# Tracing side-chain changes in a minibinder against a bacterial carrier domain-containing protein

The target is a bacterial carrier domain-containing protein.

Target sequence: MSGRDRVEAEVLRVLRAAAPAARAVTPDDRLLEDLGLAPADVTRLAWDIEQALGADIPRDDLASVFTVRALIDLVDQHYDPLTAEPRHGWHM

Starting minibinder: MSIIEKELLAEVERLAKEHRATPEQIQKMQWAAGIWAIDYMEKNGATDTAELRAKHTAKFVRMVKKNIL

In silico complex, binder last:
């Protein structure tokens, strides 16, 4: 599985768990307008993704992310599959 | 609403008028204000001061001008 494929799978998993039940999540969905995710929701989901992948997602860059595709792209930019390790999961 | 979020949203209003921002640009700036306010409170909530808010707000304005306006 490529690093990009791993990122996409994890971001979609987290978004599907947060979105309304039975709603499909597509890359073109807008985080607020289509999925109903407020800034606080997205910040929490970004933390979950960081723990799962061992990535560090800059909050400055997160503030310019408005779609599912843009979130995947940002996470992919900051995920290094050669060195990243999932964190222990003291998760919230 | 936190003090920092109120201050960031005031800056969004000021910038929107100054730059004649579109509704889409205003929505993006408001979104960013929410993210930045949460980030600020997580890092500085126990030590929230006018000086720290002013520094954070100045960085926010630069980011918005660079990336949204």
């Amino acid at each position: 599985m490529s690093g990009r494929d791993r990122v996409e799978a994890e971001v979609l998993r987290v978004l599907r768990a947060a979105a309304p039940a039975a709603r499909a999540v597509t890359p073109d969905d807008r985080l607020l307008e289509d999925l109903g995710l407020a800034p606080a929701d997205v910040t929490r989901l970004a933390w979950d993704i960081e723990q799962a992948l061992g990535a560090d997602i800059p909050r400055d860059d997160l503030a310019s992310v408005f779609t599912v595709r843009a979130l995947i792209d940002l996470v992919d930019q900051h995920y290094d599959p050669l060195t990243a390790e999932p964190r222990h999961g003291w998760h919230m | 609403m936190s003090i920092i979020e109120k201050e960031l949203l005031a800056e969004v209003e000021r910038l929107a008028k100054e730059h004649r921002a579109t509704p889409e640009q205003i929505q993006k700036m408001q979104w960013a204000a929410g993210i930045w306010a949460i980030d600020y409170m997580e890092k500085n909530g126990a030590t929230d001061t006018a000086e720290l808010r002013a520094k954070h707000t100045a960085k926010f304005v630069r980011m918005v001008k660079k990336n949204i306006l």

All structures here are computer models, and the effects on binding are predicted from them rather than measured.

## Design 1: Lys28→Tyr, Ile38→Tyr, Glu42→Lys

With Lys28→Tyr, Ile38→Tyr and Glu42→Lys in the binder's second helix, predicted binding strength seems lower than for the starting sequence. Neither version settles reliably on the target, so there are no contacts to compare. The start remains our working design.

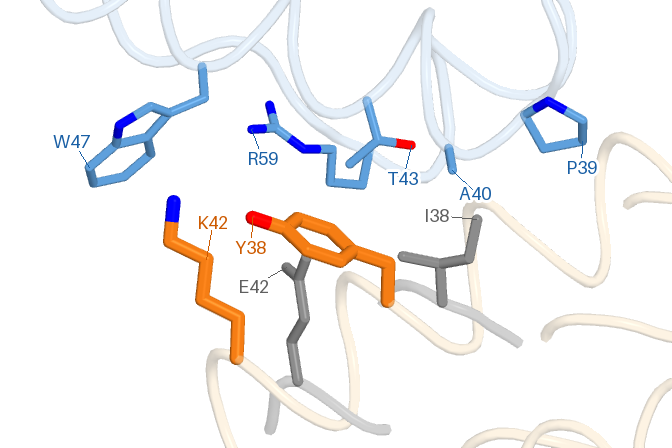
Ile38→Tyr and Glu42→Lys, with old side chains in gray, new ones in orange, and target Pro39, Ala40, Thr43, Trp47 and Arg59 in blue. Dashes in these pictures mark polar contacts in a single prediction; only those that persist from model to model count as bonds in the text.

## Design 2: Trp31→Glu, Ile38→His

After Trp31→Glu and Ile38→His, the modelled interface is plausibly less stable. Both changes replace hydrophobic side chains on helix 2 with polar ones, perhaps leaving less surface to bury, but the binder's placement is still too uncertain to say.

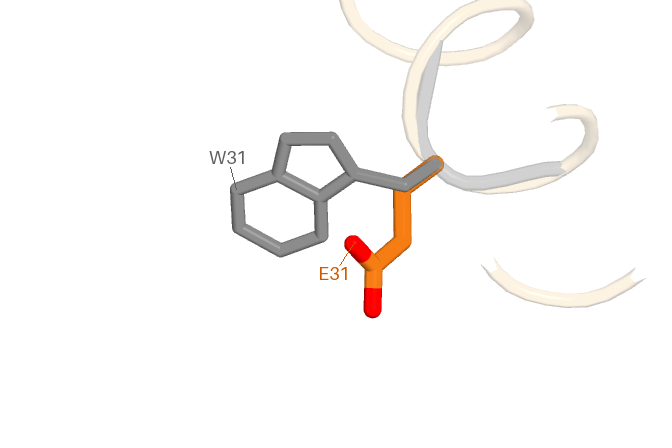
Trp31→Glu, with the old binder superimposed on the new pose and no target residue near enough to draw.

## Design 3: Ala32→Leu, Gly34→Phe, Ile38→Val

Next come Ala32→Leu, Gly34→Phe and Ile38→Val: probably looser than the working design, by prediction. Helix 2 gains bulk at positions 32 and 34 and loses a little at 38. No dependable binding mode emerges to explain the drop, and we keep the starting sequence.

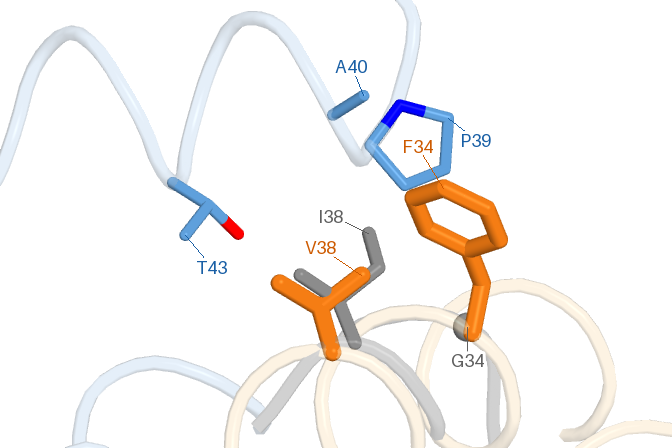
Ile38→Val and Gly34→Phe beside target Pro39, Ala40 and Thr43.

## Design 4: Lys28→Arg, Ala50→Pro

If I had to sum up the prediction for Lys28→Arg with Ala50→Pro, it'd be far better. The binder now takes a definite position, with its Arg28 forming a salt bridge to target Glu33 and lying against target Phe66, both in loops. Arginine suits such a spot, since its flat guanidinium group can pair with a carboxylate and also rest on an aromatic ring.

Pro50, in binder helix 3, makes no lasting contact with the target, though it might help by stiffening the backbone. Arg28 is the easier story to tell, but the changes are not tested apart. Both enter the working design.

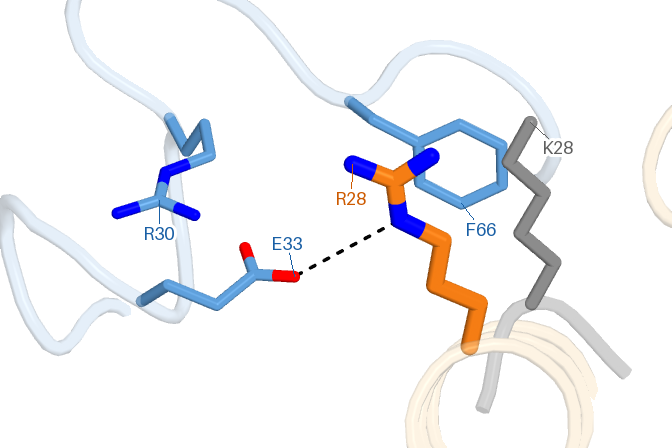
Lys28→Arg with target Arg30, Glu33 and Phe66.

## Design 5: Asp39→Trp

Following Asp39→Trp, the target is expected to be bound better than by the working design. The aspartate on helix 2 touches target Arg59 but also sits near the like charge of target Asp60. Tryptophan removes that charge and spreads across target Thr43, Arg59 and Leu62.

Elsewhere, binder Ile35 now reaches target Leu62, and binder Met63 meets target Ala63 and Ser64. Less repulsion and broader packing could both contribute, and Trp39 is carried forward.

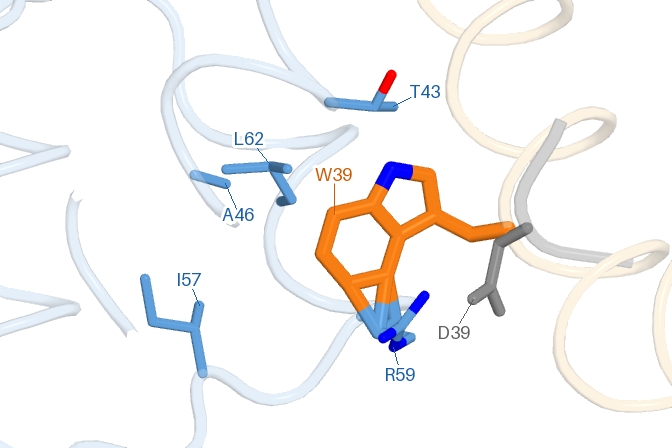
Asp39→Trp among target Thr43, Ala46, Ile57, Arg59 and Leu62.

## Design 6: Ala46→Glu

What is modelled here is Ala46→Glu, and it appears to impair binding severely. Neither side chain holds a contact with the target from this binder loop, yet binder Met63 comes away from target Ala63 and Ser64. That suggests an indirect effect on how helix 3 sits, although the contacts hardly explain so large a loss. Ala46 stays.

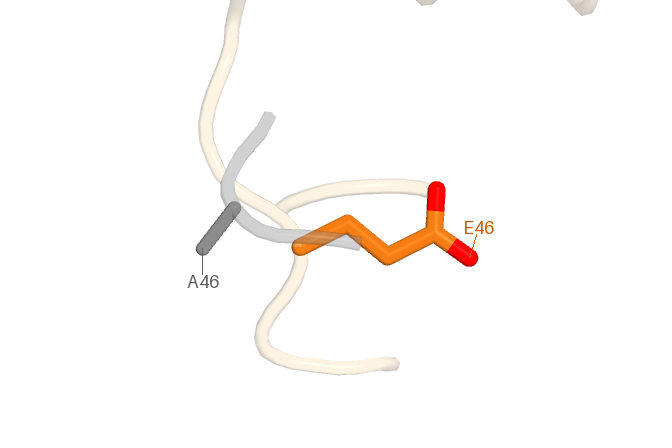
Ala46→Glu, with the old binder overlaid on the new pose and no target residue within drawing range.

## Design 7: Glu24→Tyr, Gln27→Glu, Asn67→Tyr

Predicted binding strength with Glu24→Tyr, Gln27→Glu and Asn67→Tyr seems far lower than for the working design. Beforehand, binder Glu24 lies near the similarly charged target Glu33, binder Gln27 rests on target Leu32, and binder Asn67 touches target Phe66. Removing the charge at 24 looks helpful on paper, but the combination leaves the binder without a reliable placement, and I can't single out a cause.

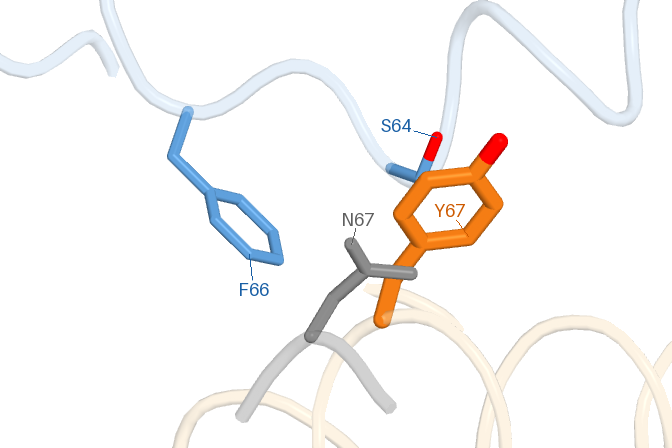
Asn67→Tyr beside target Ser64 and Phe66.

## Design 8: Glu24→Tyr, Lys59→Arg, Asn67→Phe

The computed interface after Glu24→Tyr, Lys59→Arg and Asn67→Phe is plausibly much less stable. Lys59, on binder helix 3, makes a salt bridge to target Asp60 in the working design. Arginine keeps the charge, yet the docking again becomes uncertain. This design and the previous one share Tyr24 and an aromatic ring at 67, so either could be responsible.

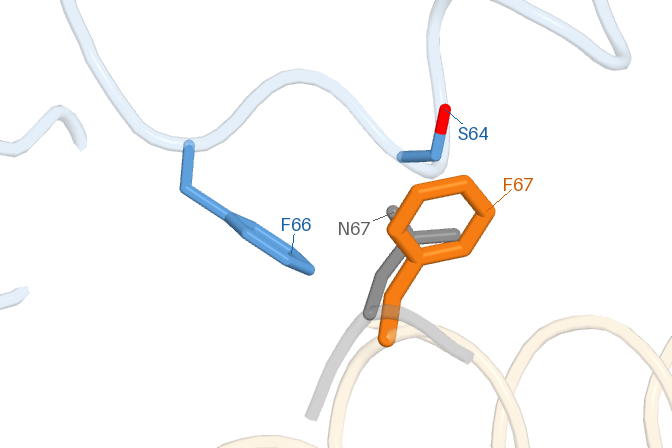
Asn67→Phe with target Ser64 and Phe66.

## Design 9: Ile35→Tyr, Glu42→Tyr, Asn67→Ser

Now take Ile35→Tyr, Glu42→Tyr and Asn67→Ser: probably far looser than the working design in the model. Binder Ile35 nestles among target Pro39, Val42, Leu62 and Ala63, whereas binder Glu42 only grazes target Arg59. Tyrosine may be too large for the nonpolar patch around position 35, and Ser67 offers target Phe66 less surface than asparagine does. With no trustworthy pose for the variant, both ideas remain guesses.

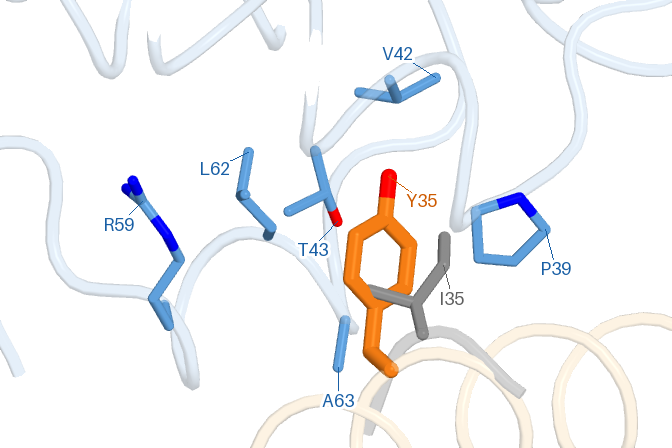
Ile35→Tyr among target Pro39, Val42, Thr43, Arg59, Leu62 and Ala63.

## Design 10: Gln27→Met, Ile35→Leu, Glu42→Asp

Summed up briefly, the prediction for Gln27→Met, Ile35→Leu and Glu42→Asp is much worse. Binder Met27 still rests on target Leu32. Binder Leu35 keeps target Pro39, Val42 and Ala63 but misses Leu62, and binder Asp42 brushes target Thr43 instead of Arg59. Isoleucine's branching may fit this patch better, but such modest shifts don't account for the size of the drop.

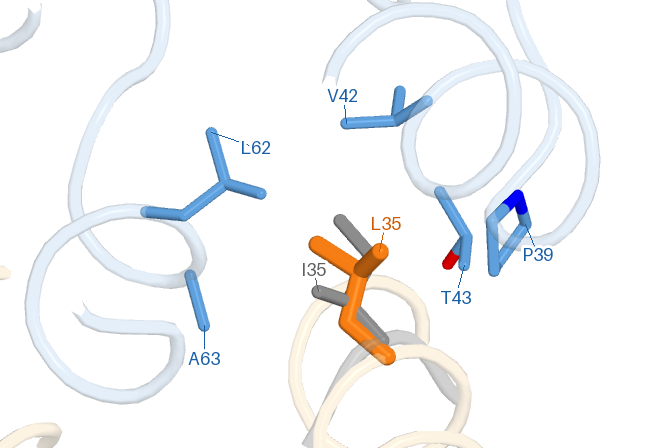
Ile35→Leu with target Pro39, Val42, Thr43, Leu62 and Ala63.

## Design 11: His19→Tyr, Thr49→Ser, His56→Gln

Following His19→Tyr, Thr49→Ser and His56→Gln, the target is predicted to be held better than by the working design. These positions lie in binder helix 1, a loop and helix 3, respectively, and none engages the target consistently before or after. Binder Glu24 is no longer close to target Glu33, so a subtle adjustment may ease repulsion, but no direct contact explains the gain. All three changes are kept.

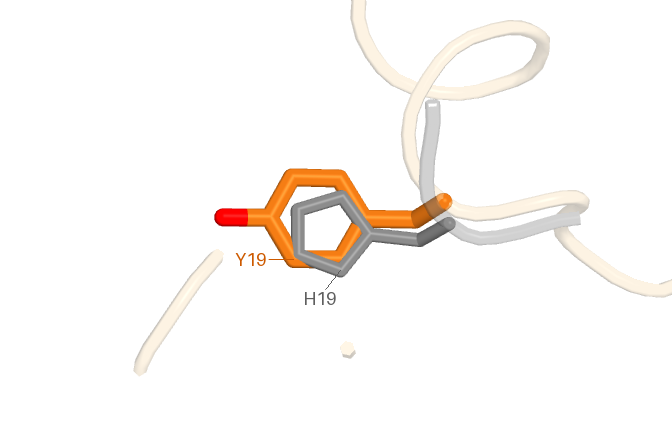
His19→Tyr, with no target residue close enough to show.

## Design 12: Trp31→Glu

Here the model carries Trp31→Glu alone, which appears to weaken binding drastically. Trp31, on binder helix 2, sits against target Leu31, Leu32, Pro39, Val42 and Phe66, and hydrogen-bonds to the backbone of target Leu37. An indole provides both a broad nonpolar face and an NH donor. Glutamate provides neither and would put a charge in a greasy pocket, which is probably why the binder loses its defined position.

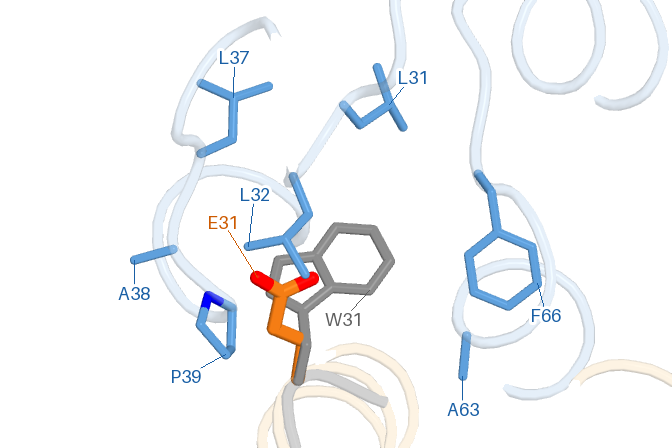
Trp31→Glu, with the variant overlaid on the earlier pose among target Leu31, Leu32, Leu37, Ala38, Pro39, Ala63 and Phe66.

## Design 13: Asn67→Leu

Computed binding strength for the Asn67→Leu variant seems far below that of the working design. At this stage, Asn67 on binder helix 3 lies against target Ser64. Leucine turns to target Phe66 instead, while neighbouring binder Ile68 loses its own contact with that ring. My reading is that the new hydrophobic side chain displaces an existing one and gives up a polar partner in the process.

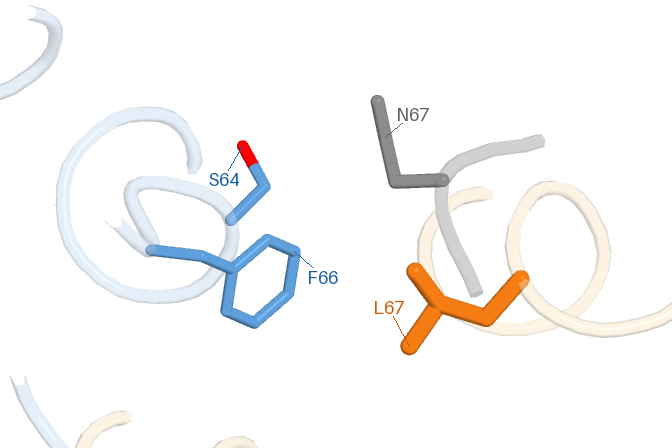
Asn67→Leu near target Ser64 and Phe66.

## Design 14: Gln30→Arg, Trp36→Phe, Trp39→Asp

After Gln30→Arg, Trp36→Phe and Trp39→Asp, all on helix 2, the predicted interface is plausibly more stable. Position 30 has no persistent target contact either way, and binder Phe36 covers target Asp60 and Ala63 as the larger tryptophan does. Binder Trp39 by now touches only target Arg59, a contact the restored aspartate keeps, so the reversion may cost little packing.

There are apparent costs: binder Asp39 and Glu24 are again near target Asp60 and Glu33, respectively, and binder Ile35 loses target Leu62. The contacts don't explain the net gain, and no single change can take the credit. All three join the working design.

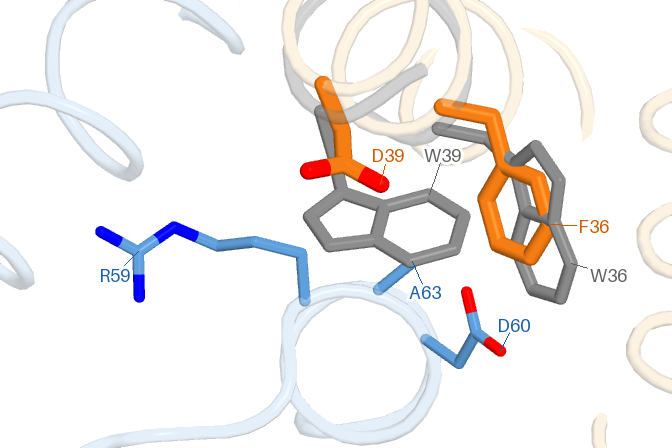
Trp39→Asp and Trp36→Phe with target Arg59, Asp60 and Ala63.

## Design 15: Trp31→Gly, Ile35→Met

Consider Trp31→Gly with Ile35→Met: predicted to be far looser than the working design. Glycine would leave the tryptophan's pocket empty and tends to destabilize helices, while methionine puts a more flexible chain over target Pro39, Val42 and Ala63. The binder no longer docks convincingly. Given design 12, I suspect mainly the missing indole, though Met35 may contribute.

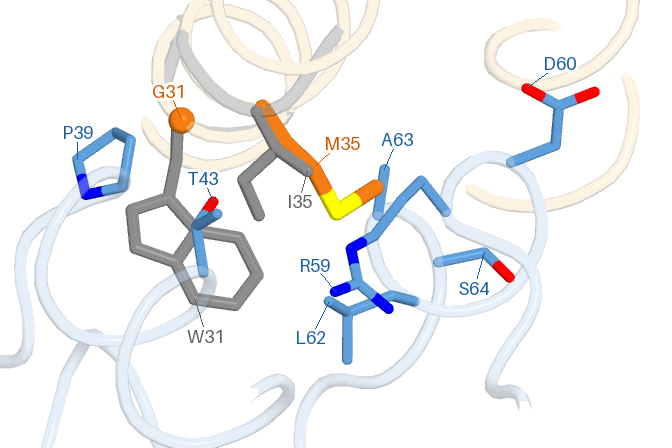
Trp31→Gly and Ile35→Met, with the variant superimposed on the earlier pose near target Pro39, Thr43, Arg59, Asp60, Leu62, Ala63 and Ser64.

## Design 16: Gln27→Tyr, Ile38→Lys, Asn67→Leu

My short summary of Gln27→Tyr, Ile38→Lys and Asn67→Leu, as computed, would be far worse. Binder Tyr27 leaves target Leu32 to hydrogen-bond with target Glu33 and touch Phe66, while binder Arg28 loses its salt bridge to that glutamate. Binder Lys38 keeps target Ala40 and Thr43 but gives up Pro39, and binder Leu67 finds no stable partner.

Binder Trp31 also shifts, losing target Leu31 and gaining target Ala38, Ala63 and a hydrogen bond to the Val65 backbone. Neither these new contacts nor the separation of binder Glu24 from target Glu33 seems to compensate. Leu67 is already costly alone in design 13, so the other changes' share is unclear.

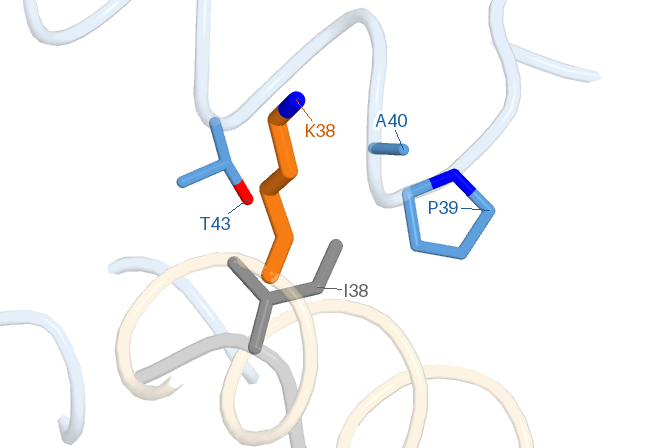
Ile38→Lys beside target Pro39, Ala40 and Thr43.

## Design 17: Trp31→Arg

Following Trp31→Arg, the target is expected to be bound much more weakly than by the working design. Arginine still reaches target Leu32 and Pro39, and hydrogen-bonds to the backbone of target Val65 in place of Leu37. It loses target Leu31, Val42 and Phe66, however. Length and a hydrogen-bond donor apparently cannot replace a broad, uncharged ring in this pocket.

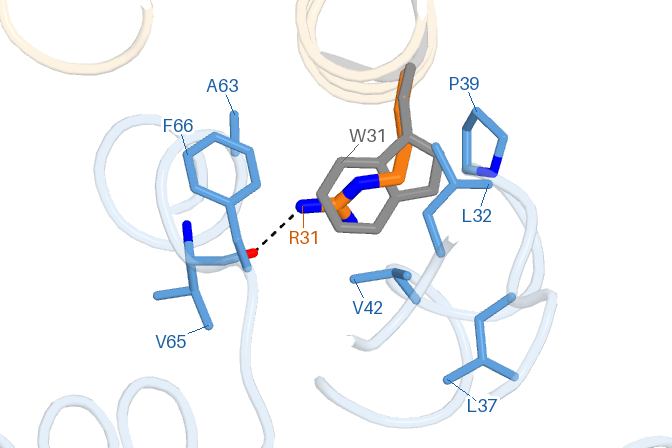
Trp31→Arg among target Leu32, Leu37, Pro39, Val42, Ala63, Val65 and Phe66.

## Design 18: Phe36→Met

What is modelled in this case is Phe36→Met, and it appears to leave binding essentially unaffected. Methionine keeps target Ala63 but lets go of target Asp60, against which binder Lys59 now packs. An aromatic ring seems dispensable here, but with no clear gain the working design retains Phe36.

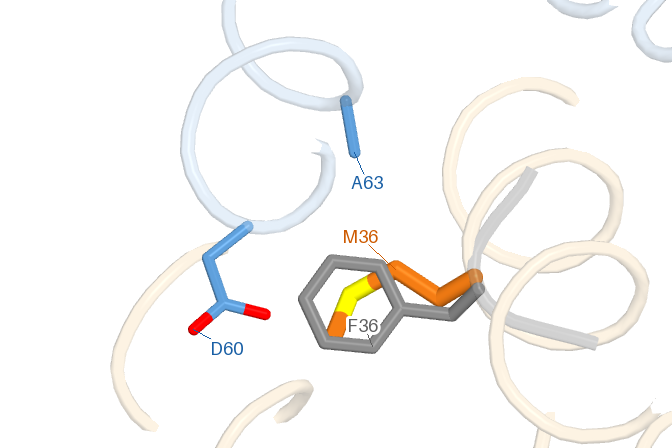
Phe36→Met with target Asp60 and Ala63.

## What this target wants from a binder

The best overall is design 14, predicted to bind far better than the start and with a confidently modelled interface. It carries His19→Tyr, Lys28→Arg, Gln30→Arg, Trp36→Phe, Thr49→Ser, Ala50→Pro and His56→Gln.

Final minibinder: MSIIEKELLAEVERLAKEYRATPEQIQRMRWAAGIFAIDYMEKNGATDSPELRAKQTAKFVRMVKKNIL

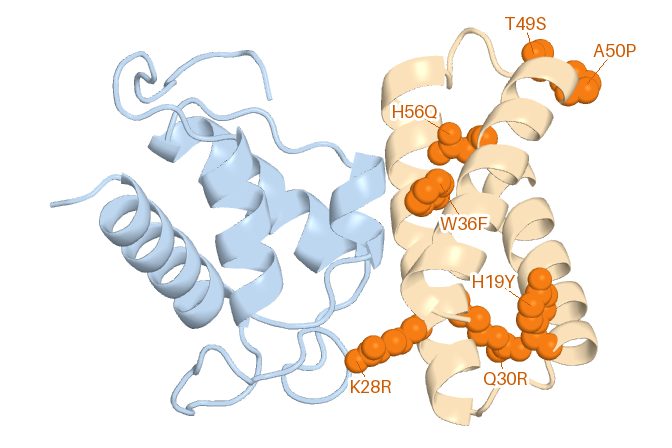
The whole final complex, with the target in pale blue, the binder in pale orange and side chains that differ from the start as orange spheres.

The predictions favor an interface built on binder helix 2, with Trp31 filling the target's hydrophobic pocket and bonding to its Leu37 backbone. Isoleucines at binder positions 35 and 38 cover the surface around target Pro39, binder Gln27 rests on target Leu32, and binder Arg28 engages target Glu33 and Phe66, although these positions are only varied alongside others. Position 36 appears to accept different sizeable nonpolar side chains, and both tryptophan and aspartate occur at 39 in improved designs.

On binder helix 3, the favored arrangement pairs Lys59 with target Asp60, sets Met63 and a small, polar Asn67 against target Ser64, and leaves target Phe66 to Ile68. The predictions argue against a charge at 31, leucine at 67 and glutamate at loop position 46. More tentatively, since these come with other changes, they also disfavor glycine at 31, aromatic rings at 24 or 67, and replacing either isoleucine at 35 or 38.